Substitutions in an antibody against a nucleoside-diphosphate kinase

The target is nucleoside-diphosphate kinase from Devosiaceae: MSDLPQFVMTDRDYAILRGIAMARPSGERGYFDLLRHKLVQADIVESDQIDPGVVTMNSQVRYRVGDGRWLEHKLVLGAAREIIGQTVSLRSLYGLALLGMRDEQEFTYDAELGPVTVSSVLYQPEADAEIVDYGRARMWRGQ

The starting antibody Fv has these heavy and light variable domains: VH: QVQLVQSGAEVKKPGSSVKVSCKASGGTFTDSTMHWVRQAPGQGLEWIGRIDPEDGETNYNQKFKGRATITADKSTSTAYMELSSLRSEDTAVYYCARLLVTDYEVPMYWGQGTLVTVSS VL: QIQLTQSPSSLSASVGDRVTITCSASSSVDFLYWYQQKPGKAPKAWIYYANYLQSGVPSRFSGSGSGTDYTLTISSLQPEDFATYYCQQFDLEPSTFGGGTKVEIK

Backbone model:
């Protein structure tokens, strides 16, 4: 994992990852290594300052693993390694990889598993909530 | 909805043991540790220890090591704390507490407490 | 283990006052909780991860701080805020609590 990309996450999503670390006394070797990287290295921003192209918790994301088919899933906290309906779990390695990735970004955690590629963030709760909460033009809408 | 329900109050004699239960509902029992905390009358909060229900691993405050035993039963989603060789200073309310993680929060849930009175 | 020192141990204030409670750690912590406890009741989680209000907590409460120094602030004290407030750290086992701050309304 010598060339991990820079990840960006909200302070709330950071607190969730800290909670997972405190709540899971043991984890998969690969999962724990990535979790630690994100806890130590990610850029932490306030929810109203996060770029709408960043994958956050409960974002709807268009992505693929390796050269497989494109998937459109909501990132949720669920049972480890399970994909239930149209969701991907933060407790899975690929769900953890997605958190903090940007649209059009590719990230390879393990060469044997292949890259995770984000095409686009179809829905980001922070972008939608900030429109409602602010009562003001959002930057991308102001264009 | 997450809920922690503890067993009822107990009156014990010095030198005996007590076992308090804590039944969890809501969420997945094995996803998080169960903690035990006590509060003597008029006093602050004191951490006793915790268990990881997934593999049964425990850690104890050194003050209680040798006297406290924390266990969990996955099949009933229930944790237990047993305290042996009771003394009058063990009179306290005993709480179970659980840190959970949701999509938006990292909440802490507490049981209602179990009063254990140790009297000669 | 990480020692948490709360200050003050008690205070009296009038309705409408701004109240600030501090929690100082003997070494750096990240995962710090605040609890409100009323007499005869279990503690209630009030603020998690230093500055996030638990659902249902009034917006007059706030938390701040990082490293070793944390605060809980009540911007305009109300009669229902009479309680004892505790901080707790989860960074290192044994998990530890501050000694508590009793808030009395005068």
């Amino acid at each position: 994992m010598s060339d991990l990309p820079q990840f960006v996450m909200t302070d709330r999503d950071y607190a969730i990852l800290r909670g997972i670390a405190m709540a899971r006394p043991s984890g998969e070797r690969g999962y724990f290594d990535l979790l630690r990287h994100k806890l130590v290295q990610a850029d932490i921003v306030e929810s109203d300052q996060i770029d709408p192209g960043v994958v956050t918790m409960n974002s709807q994301v268009r992505y693929r693993v390796g050269d497989g088919r494109w998937l459109e899933h909501k990132l949720v906290l669920g049972a480890a390694r399970e994909i239930i309906g149209q969701t991907v779990s933060l407790r899975s390695l690929y769900g953890l990889a997605l958190l903090g990735m940007r649209d059009e970004q590719e990230f390879t955690y393990d060469a044997e598993l292949g890259p995770v590629t984000v095409s686009s963030v179809l829905y980001q709760p922070e972008a939608d909530a900030e429109i409602v909460d602010y009562g003001r033009a959002r930057m991308w809408r102001g264009q | 909805q997450v809920q922690l329900v503890q067993s009822g109050a107990e009156v014990k004699k010095p030198g005996s043991s007590v076992k308090v239960s804590c039944k969890a509902s809501g969420g997945t029992f094995t996803d998080s540790t169960m903690h035990w905390v006590r509060q003597a009358p008029g006093q602050g909060l004191e951490w006793i220890g915790r268990i990881d229900p997934e593999d049964g691993e425990t850690n104890y405050n050194q003050k209680f090591k040798g006297r406290a035993t924390i266990t969990a039963d996955k099949s009933t989603s229930t944790a237990y704390m047993e305290l042996s060789s009771l003394r009058s200073e063990d009179t306290a309310v005993y709480y179970c507490a659980r840190l959970l993680v949701t999509d938006y929060e990292v909440p802490m849930y507490w049981g209602q407490g179990t009063l254990v009175t140790v009297s000669s | 283990q990480i020692q948490l020192t709360q200050s003050p141990s008690s205070l009296s204030a009038s309705v409408g006052d701004r109240v600030t409670i501090t929690c100082s750690a003997s070494s750096s912590v990240d995962f710090l909780y605040w609890y409100q406890q009323k007499p005869g009741k279990a503690p209630k989680a009030w603020i998690y991860y230093a500055n996030y209000l638990q659902s249902g907590v009034p917006s007059r409460f706030s938390g701040s701080g990082s490293g070793t120094d944390y605060t809980l602030t009540i911007s305009s004290l109300q009669p229902e805020d009479f309680a004892t407030y505790y901080c707790q750290q989860f960074d290192l086992e044994p998990s530890t609590f501050g000694g508590g701050t009793k808030v009395e309304i005068k």

The site covers a helical stretch of the target from Asp11 to Ala23, the following loop through Gly27, strand residues Asn58 and Val76, and loop residues Glu46, Met57, Leu77 and Arg91. Antibody residues are marked heavy or light, and numbering is sequential along each chain. Every structure and outcome here is computed, and none is measured.

Step 1. Q: What happens on changing light Phe90 to Leu in CDR-L3? A: The modelled interface improves, and Leu is carried forward. Both side chains rest against target Met22, so an aromatic ring seems unnecessary for this hydrophobic contact. Heavy Ser32 also gains contact with target Ala23.

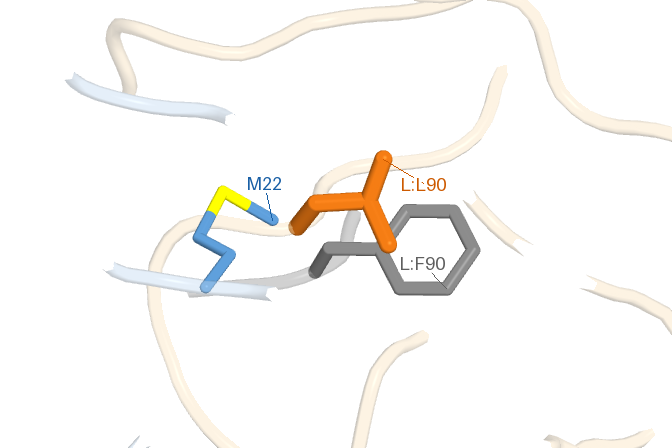
Light Phe90 to Leu beside target Met22, with the old side chain gray, the new one orange and target residues blue. Each close-up shows one of several predicted models, with close polar atoms joined by dashes; the text goes by what most predictions agree on, which may be fewer bonds.

Step 2. Q: How does heavy Thr102 to Glu fare in CDR-H3? A: It scores below the running best and is dropped. Thr only grazes target Ile16 and Leu77, and the Glu variant cannot be placed reliably, so contacts offer no explanation.

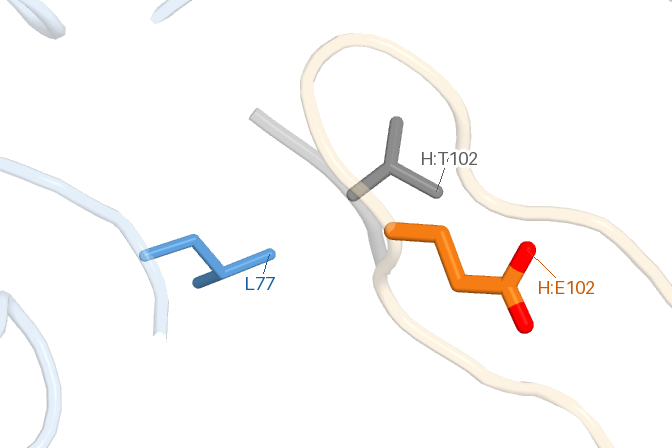
Heavy Thr102 to Glu near target Leu77.

Step 3. Q: What about light Tyr52 to Lys in CDR-L2? A: This is predicted to be advantageous and joins the running best. Tyr hydrogen-bonds to target Asp11 and the Arg12 backbone, whereas Lys forms a salt bridge with Asp11. Pairing opposite charges plausibly helps, although heavy Tyr104 and Val106 gain contacts too.

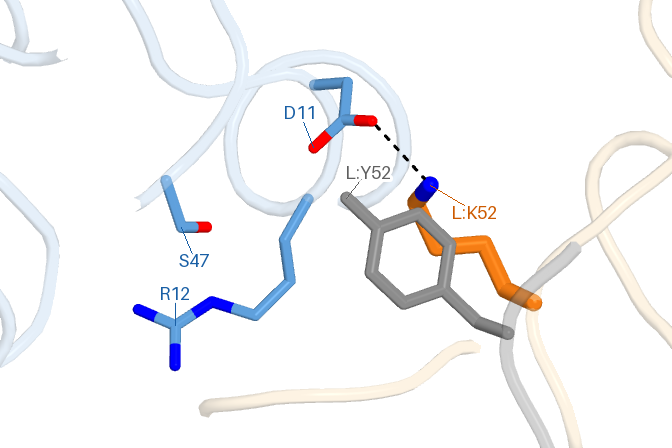
Light Tyr52 to Lys with target Asp11, Arg12 and Ser47.

Step 4. Q: What follows from heavy Thr102 to Ala? A: The modelled interface deteriorates sharply, so Thr stays. Ala lacks Thr's hydroxyl and branching, but no dependable complex emerges, and Thr's faint contacts cannot account for so large a loss.

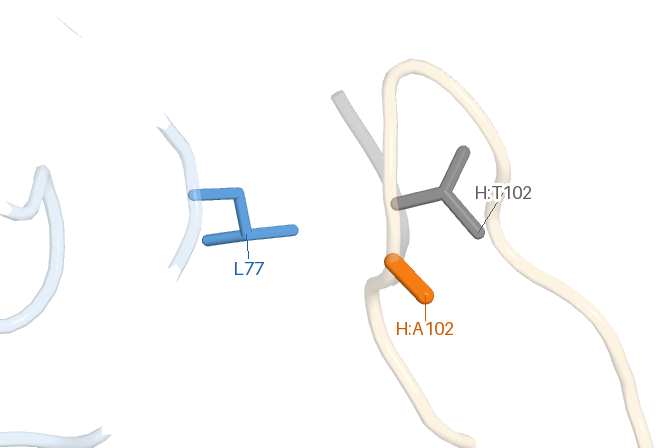
Heavy Thr102 to Ala near target Leu77.

Step 5. Q: And light Asp91 to Pro in CDR-L3? A: It is predicted to be severely damaging and is discarded. Asp forms a salt bridge with target Arg18. Pro removes that charge and restricts the backbone; either could matter, but the variant's placement is too uncertain to tell.

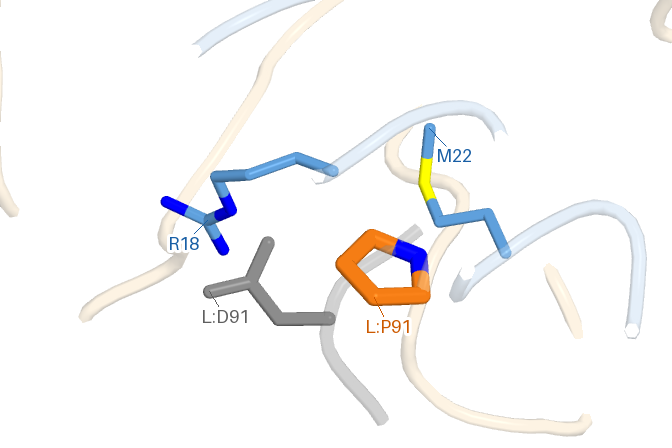
Light Asp91 to Pro with target Arg18 and Met22.

Step 6. Q: Where does heavy Thr33 to Gln, in CDR-H1, rank? A: It scores below the running best, which stands. Thr's backbone hydrogen-bonds to the backbone of target Ala23. Gln instead touches Ala23 and bonds to the target's Met22 backbone, suggesting that a longer side chain disturbs the close approach of the main chains.

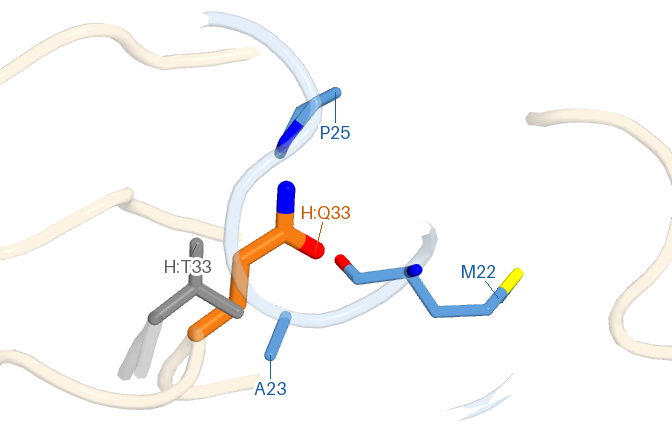
Heavy Thr33 to Gln with target Met22, Ala23 and Pro25.

Step 7. Q: What does heavy Asp103 to Glu do in CDR-H3? A: It is predicted to be tolerated, without gain, and is not kept. Glu preserves the hydrogen bonds to target Asn58 and the Leu77 backbone and adds packing against Met57 and Leu77. Losses elsewhere, including the salt bridge from light Asp91 to target Arg18, may offset this.

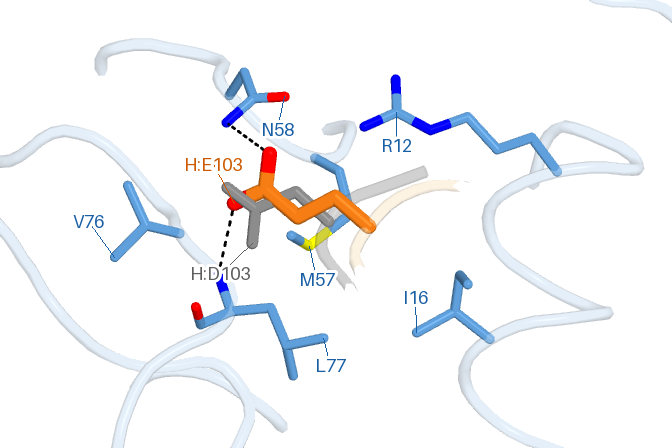
Heavy Asp103 to Glu with target Met57, Asn58, Val76 and Leu77.

Step 8. Q: How does heavy Leu99 to His, also in CDR-H3, compare? A: It scores far below the running best, so Leu remains. Leu lies against target Met22 and Ala23. A polar ring probably suits this hydrophobic patch poorly, though there is no trustworthy model of the His complex.

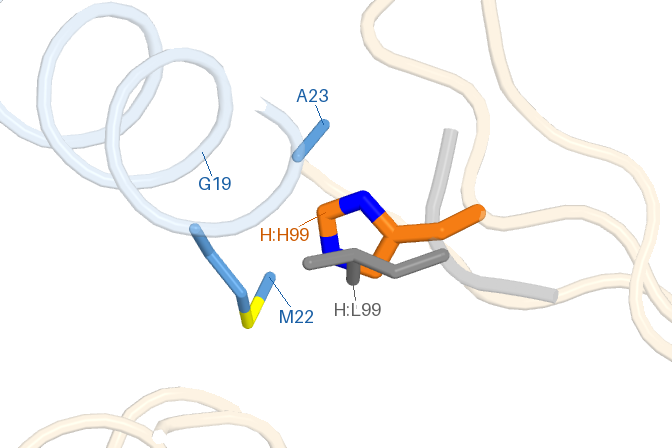
Heavy Leu99 to His with target Gly19, Met22 and Ala23.

Step 9. Q: What comes of heavy Thr102 to Val? A: It scores level with the running best and is not adopted. Val skims target Leu77, while contacts elsewhere are both gained and lost. Its resemblance to Thr in shape may explain why it is tolerated in a background where Ala is not.

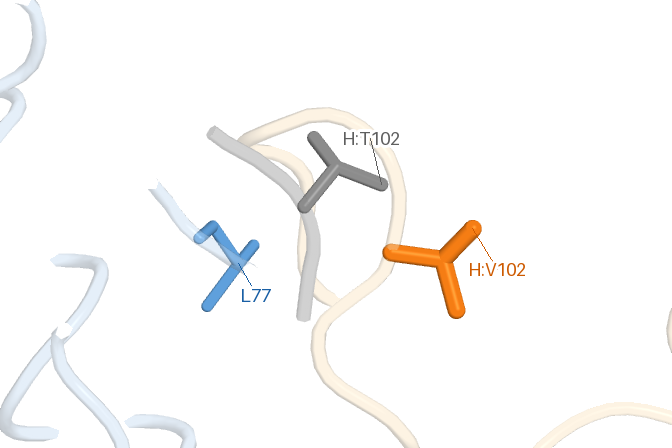
Heavy Thr102 to Val near target Leu77.

Step 10. Q: What if heavy Thr33 to Ser, light Asn51 to Lys and light Lys52 to Tyr come together? A: The modelled interface improves, and all three are carried forward. Heavy Ser33 keeps the backbone bond to target Ala23 and adds one through its side chain. Light Lys51 forms a salt bridge with target Asp11, where Asn had no steady contact. Light Tyr52 again bonds to target Asp11 and the Arg12 backbone. CDR-L2 thus offers both charge pairing and hydrogen bonds, but no single substitution can take the credit.

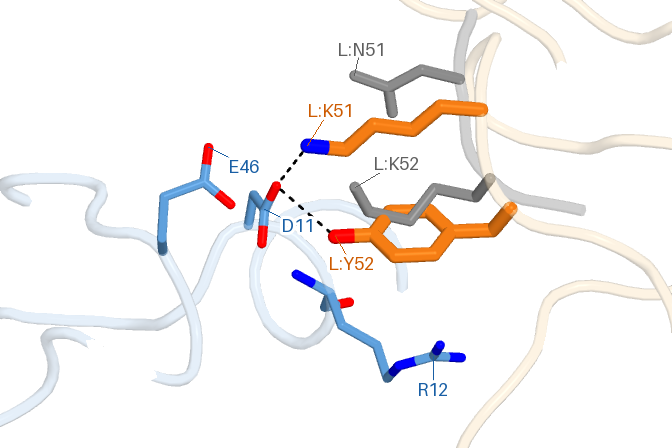
Light Lys52 to Tyr and light Asn51 to Lys with target Asp11, Arg12 and Glu46.

Step 11. Q: What is the effect of heavy Tyr104 to Asp in CDR-H3? A: The substitution is predicted to be tolerated, leaving the running best unchanged. Both residues bond to target Arg12 through their own backbone, which presumably does not require the ring.

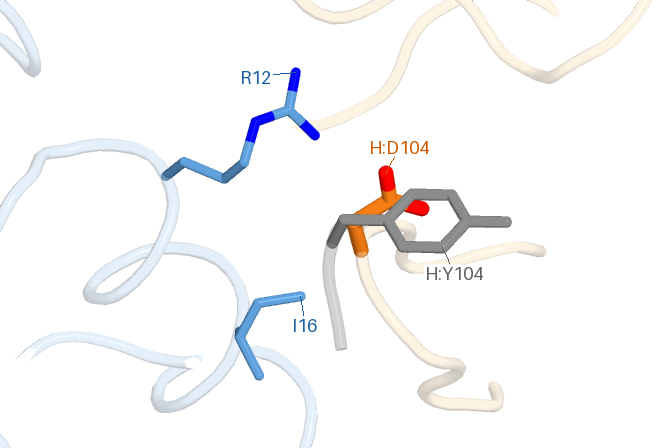
Heavy Tyr104 to Asp with target Arg12 and Ile16.

Step 12. Q: And heavy Tyr104 to Thr? A: The modelled interface holds steady, and Tyr stays. The backbone bond to target Arg12 survives again, supporting the idea that the main chain matters most here.

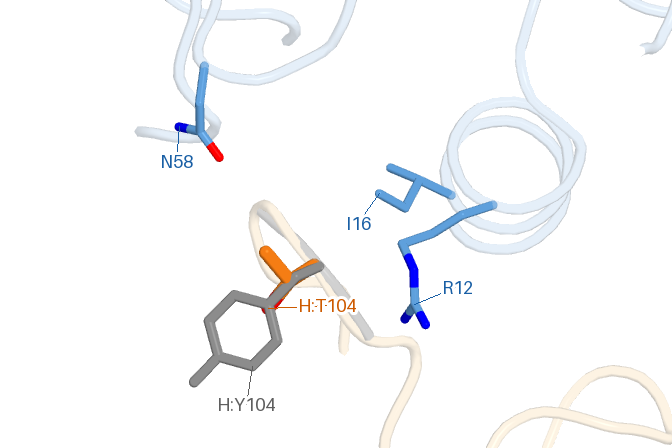
Heavy Tyr104 to Thr with target Arg12, Ile16 and Asn58.

Step 13. Q: How does heavy Asp103 to Trp fare? A: It is predicted to be highly damaging and is dropped. Trp still touches target Asn58 but loses the hydrogen bonds to Asn58 and the Leu77 backbone, along with packing against Met57 and Val76. Since Glu is tolerated, this spot appears to prefer a hydrogen-bond acceptor to a bulky ring.

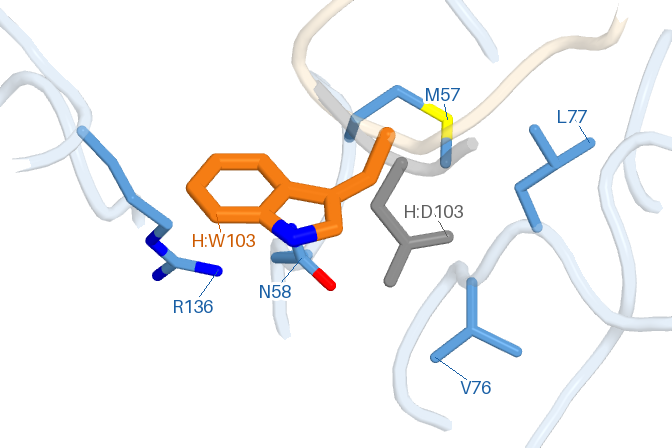
Heavy Asp103 to Trp with target Met57, Asn58, Val76 and Leu77.

Step 14. Q: What about heavy Asp31 to Tyr in CDR-H1? A: The modelled interface deteriorates, so Asp is retained. Both residues lean on target Arg91, but only Asp forms a salt bridge with it. The missing charge is the likely cost.

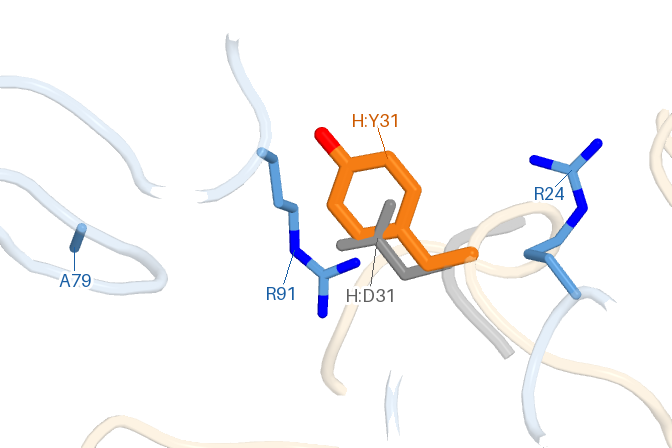
Heavy Asp31 to Tyr with target Arg24, Ala79 and Arg91.

Step 15. Q: What results from combining heavy Ser32 to Asn, light Phe31 to Trp and light Tyr49 to Arg? A: The combination scores far below the running best, and none is kept. Heavy Asn32, like Ser, hardly reaches the target. Light Trp31, in CDR-L1, adds contact with target Gly19, while light Arg49, in CDR-L2, trades packing against target Tyr14 for a salt bridge with Asp11. Elsewhere, heavy Ser33 loses its backbone bond to target Ala23, and heavy Asp52 its bond to target Ser26. These losses may outweigh the local gains, but the substitutions' effects cannot be separated.

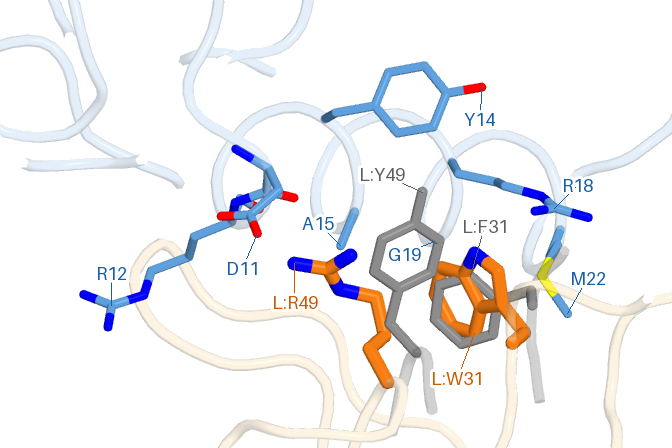
Light Phe31 to Trp and light Tyr49 to Arg with target Asp11, Tyr14, Ala15, Arg18, Gly19 and Met22.

Step 16. Q: What does heavy Thr102 to Glu do in the running best? A: It is predicted to be advantageous and is kept. Glu only brushes target Leu77, so its own contacts do not explain the gain. Elsewhere, heavy Leu99 gains contact with target Ala23 and the heavy Val101 backbone bonds to target Arg91, which loses its salt bridge with heavy Asp31. The same substitution was damaging in step 2, without heavy Ser33 and light Lys51, so its effect appears to depend on background.

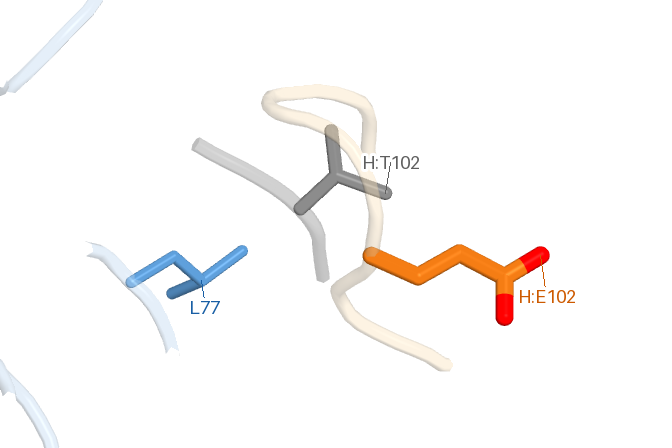
Heavy Thr102 to Glu beside target Leu77.

Step 17. Q: Where does heavy Asp52 to Tyr, in CDR-H2, rank? A: It scores about the same as the running best and is not adopted. Tyr stays against target Arg24 but gives up the salt bridge with it and the hydrogen bond to target Ser26. New contacts from heavy Asp31 to target Pro25 and Ser26 may compensate.

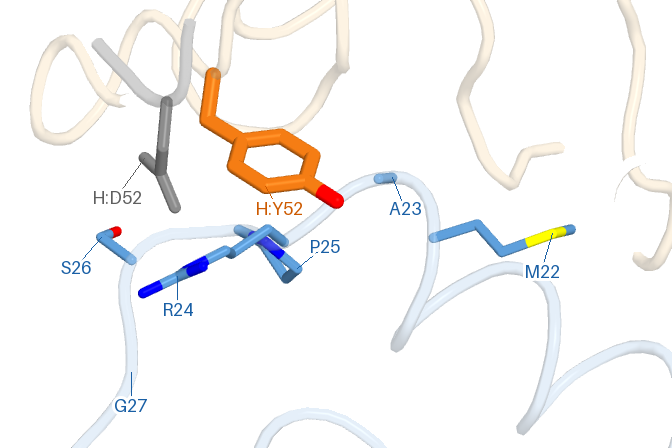
Heavy Asp52 to Tyr with target Arg24, Pro25 and Ser26.

The overall best comes from step 16 and scores far above the start, with a confidently predicted interface. It differs from the start by heavy Ser33, heavy Glu102, light Lys51 and light Leu90.

Its sequence is: VH: QVQLVQSGAEVKKPGSSVKVSCKASGGTFTDSSMHWVRQAPGQGLEWIGRIDPEDGETNYNQKFKGRATITADKSTSTAYMELSSLRSEDTAVYYCARLLVEDYEVPMYWGQGTLVTVSS VL: QIQLTQSPSSLSASVGDRVTITCSASSSVDFLYWYQQKPGKAPKAWIYYAKYLQSGVPSRFSGSGSGTDYTLTISSLQPEDFATYYCQQLDLEPSTFGGGTKVEIK

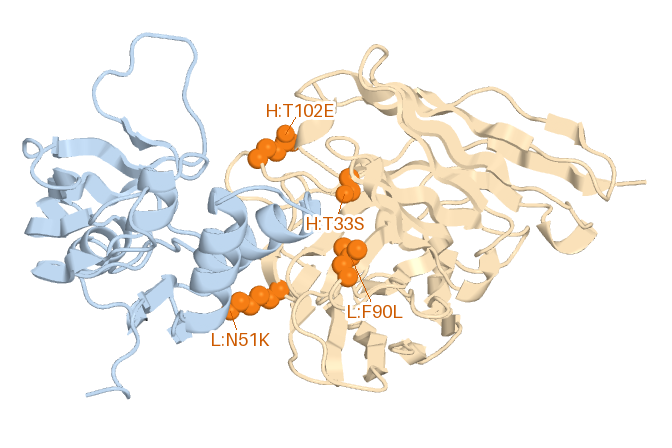
The whole final complex, with the target pale blue, the antibody pale orange and side chains that differ from the start as orange spheres.

What, then, does this target want? Along its helix, the predictions favor hydrophobic side chains: heavy Leu99 and light Leu90 against target Met22, accompanied by heavy Val101 and Val106 and the rings of light Phe31 and Tyr49. Around these they favor complementary charges, with light Lys51 facing target Asp11 and Glu46, and light Asp30 and Asp91 facing target Arg18. Light Tyr52 and the small heavy Ser33 supply hydrogen bonds at either end of the helical stretch.

An acidic side chain is favored at heavy 103, although its contacts vary between models. Heavy 52 and 104 accept the replacements tried, while heavy 102 needs judging in each background. The predictions argue against His at heavy 99, Ala at heavy 102, Trp at heavy 103, Gln at heavy 33, Tyr at heavy 31, Pro at light 91, and the combination of heavy Asn32 with light Trp31 and Arg49.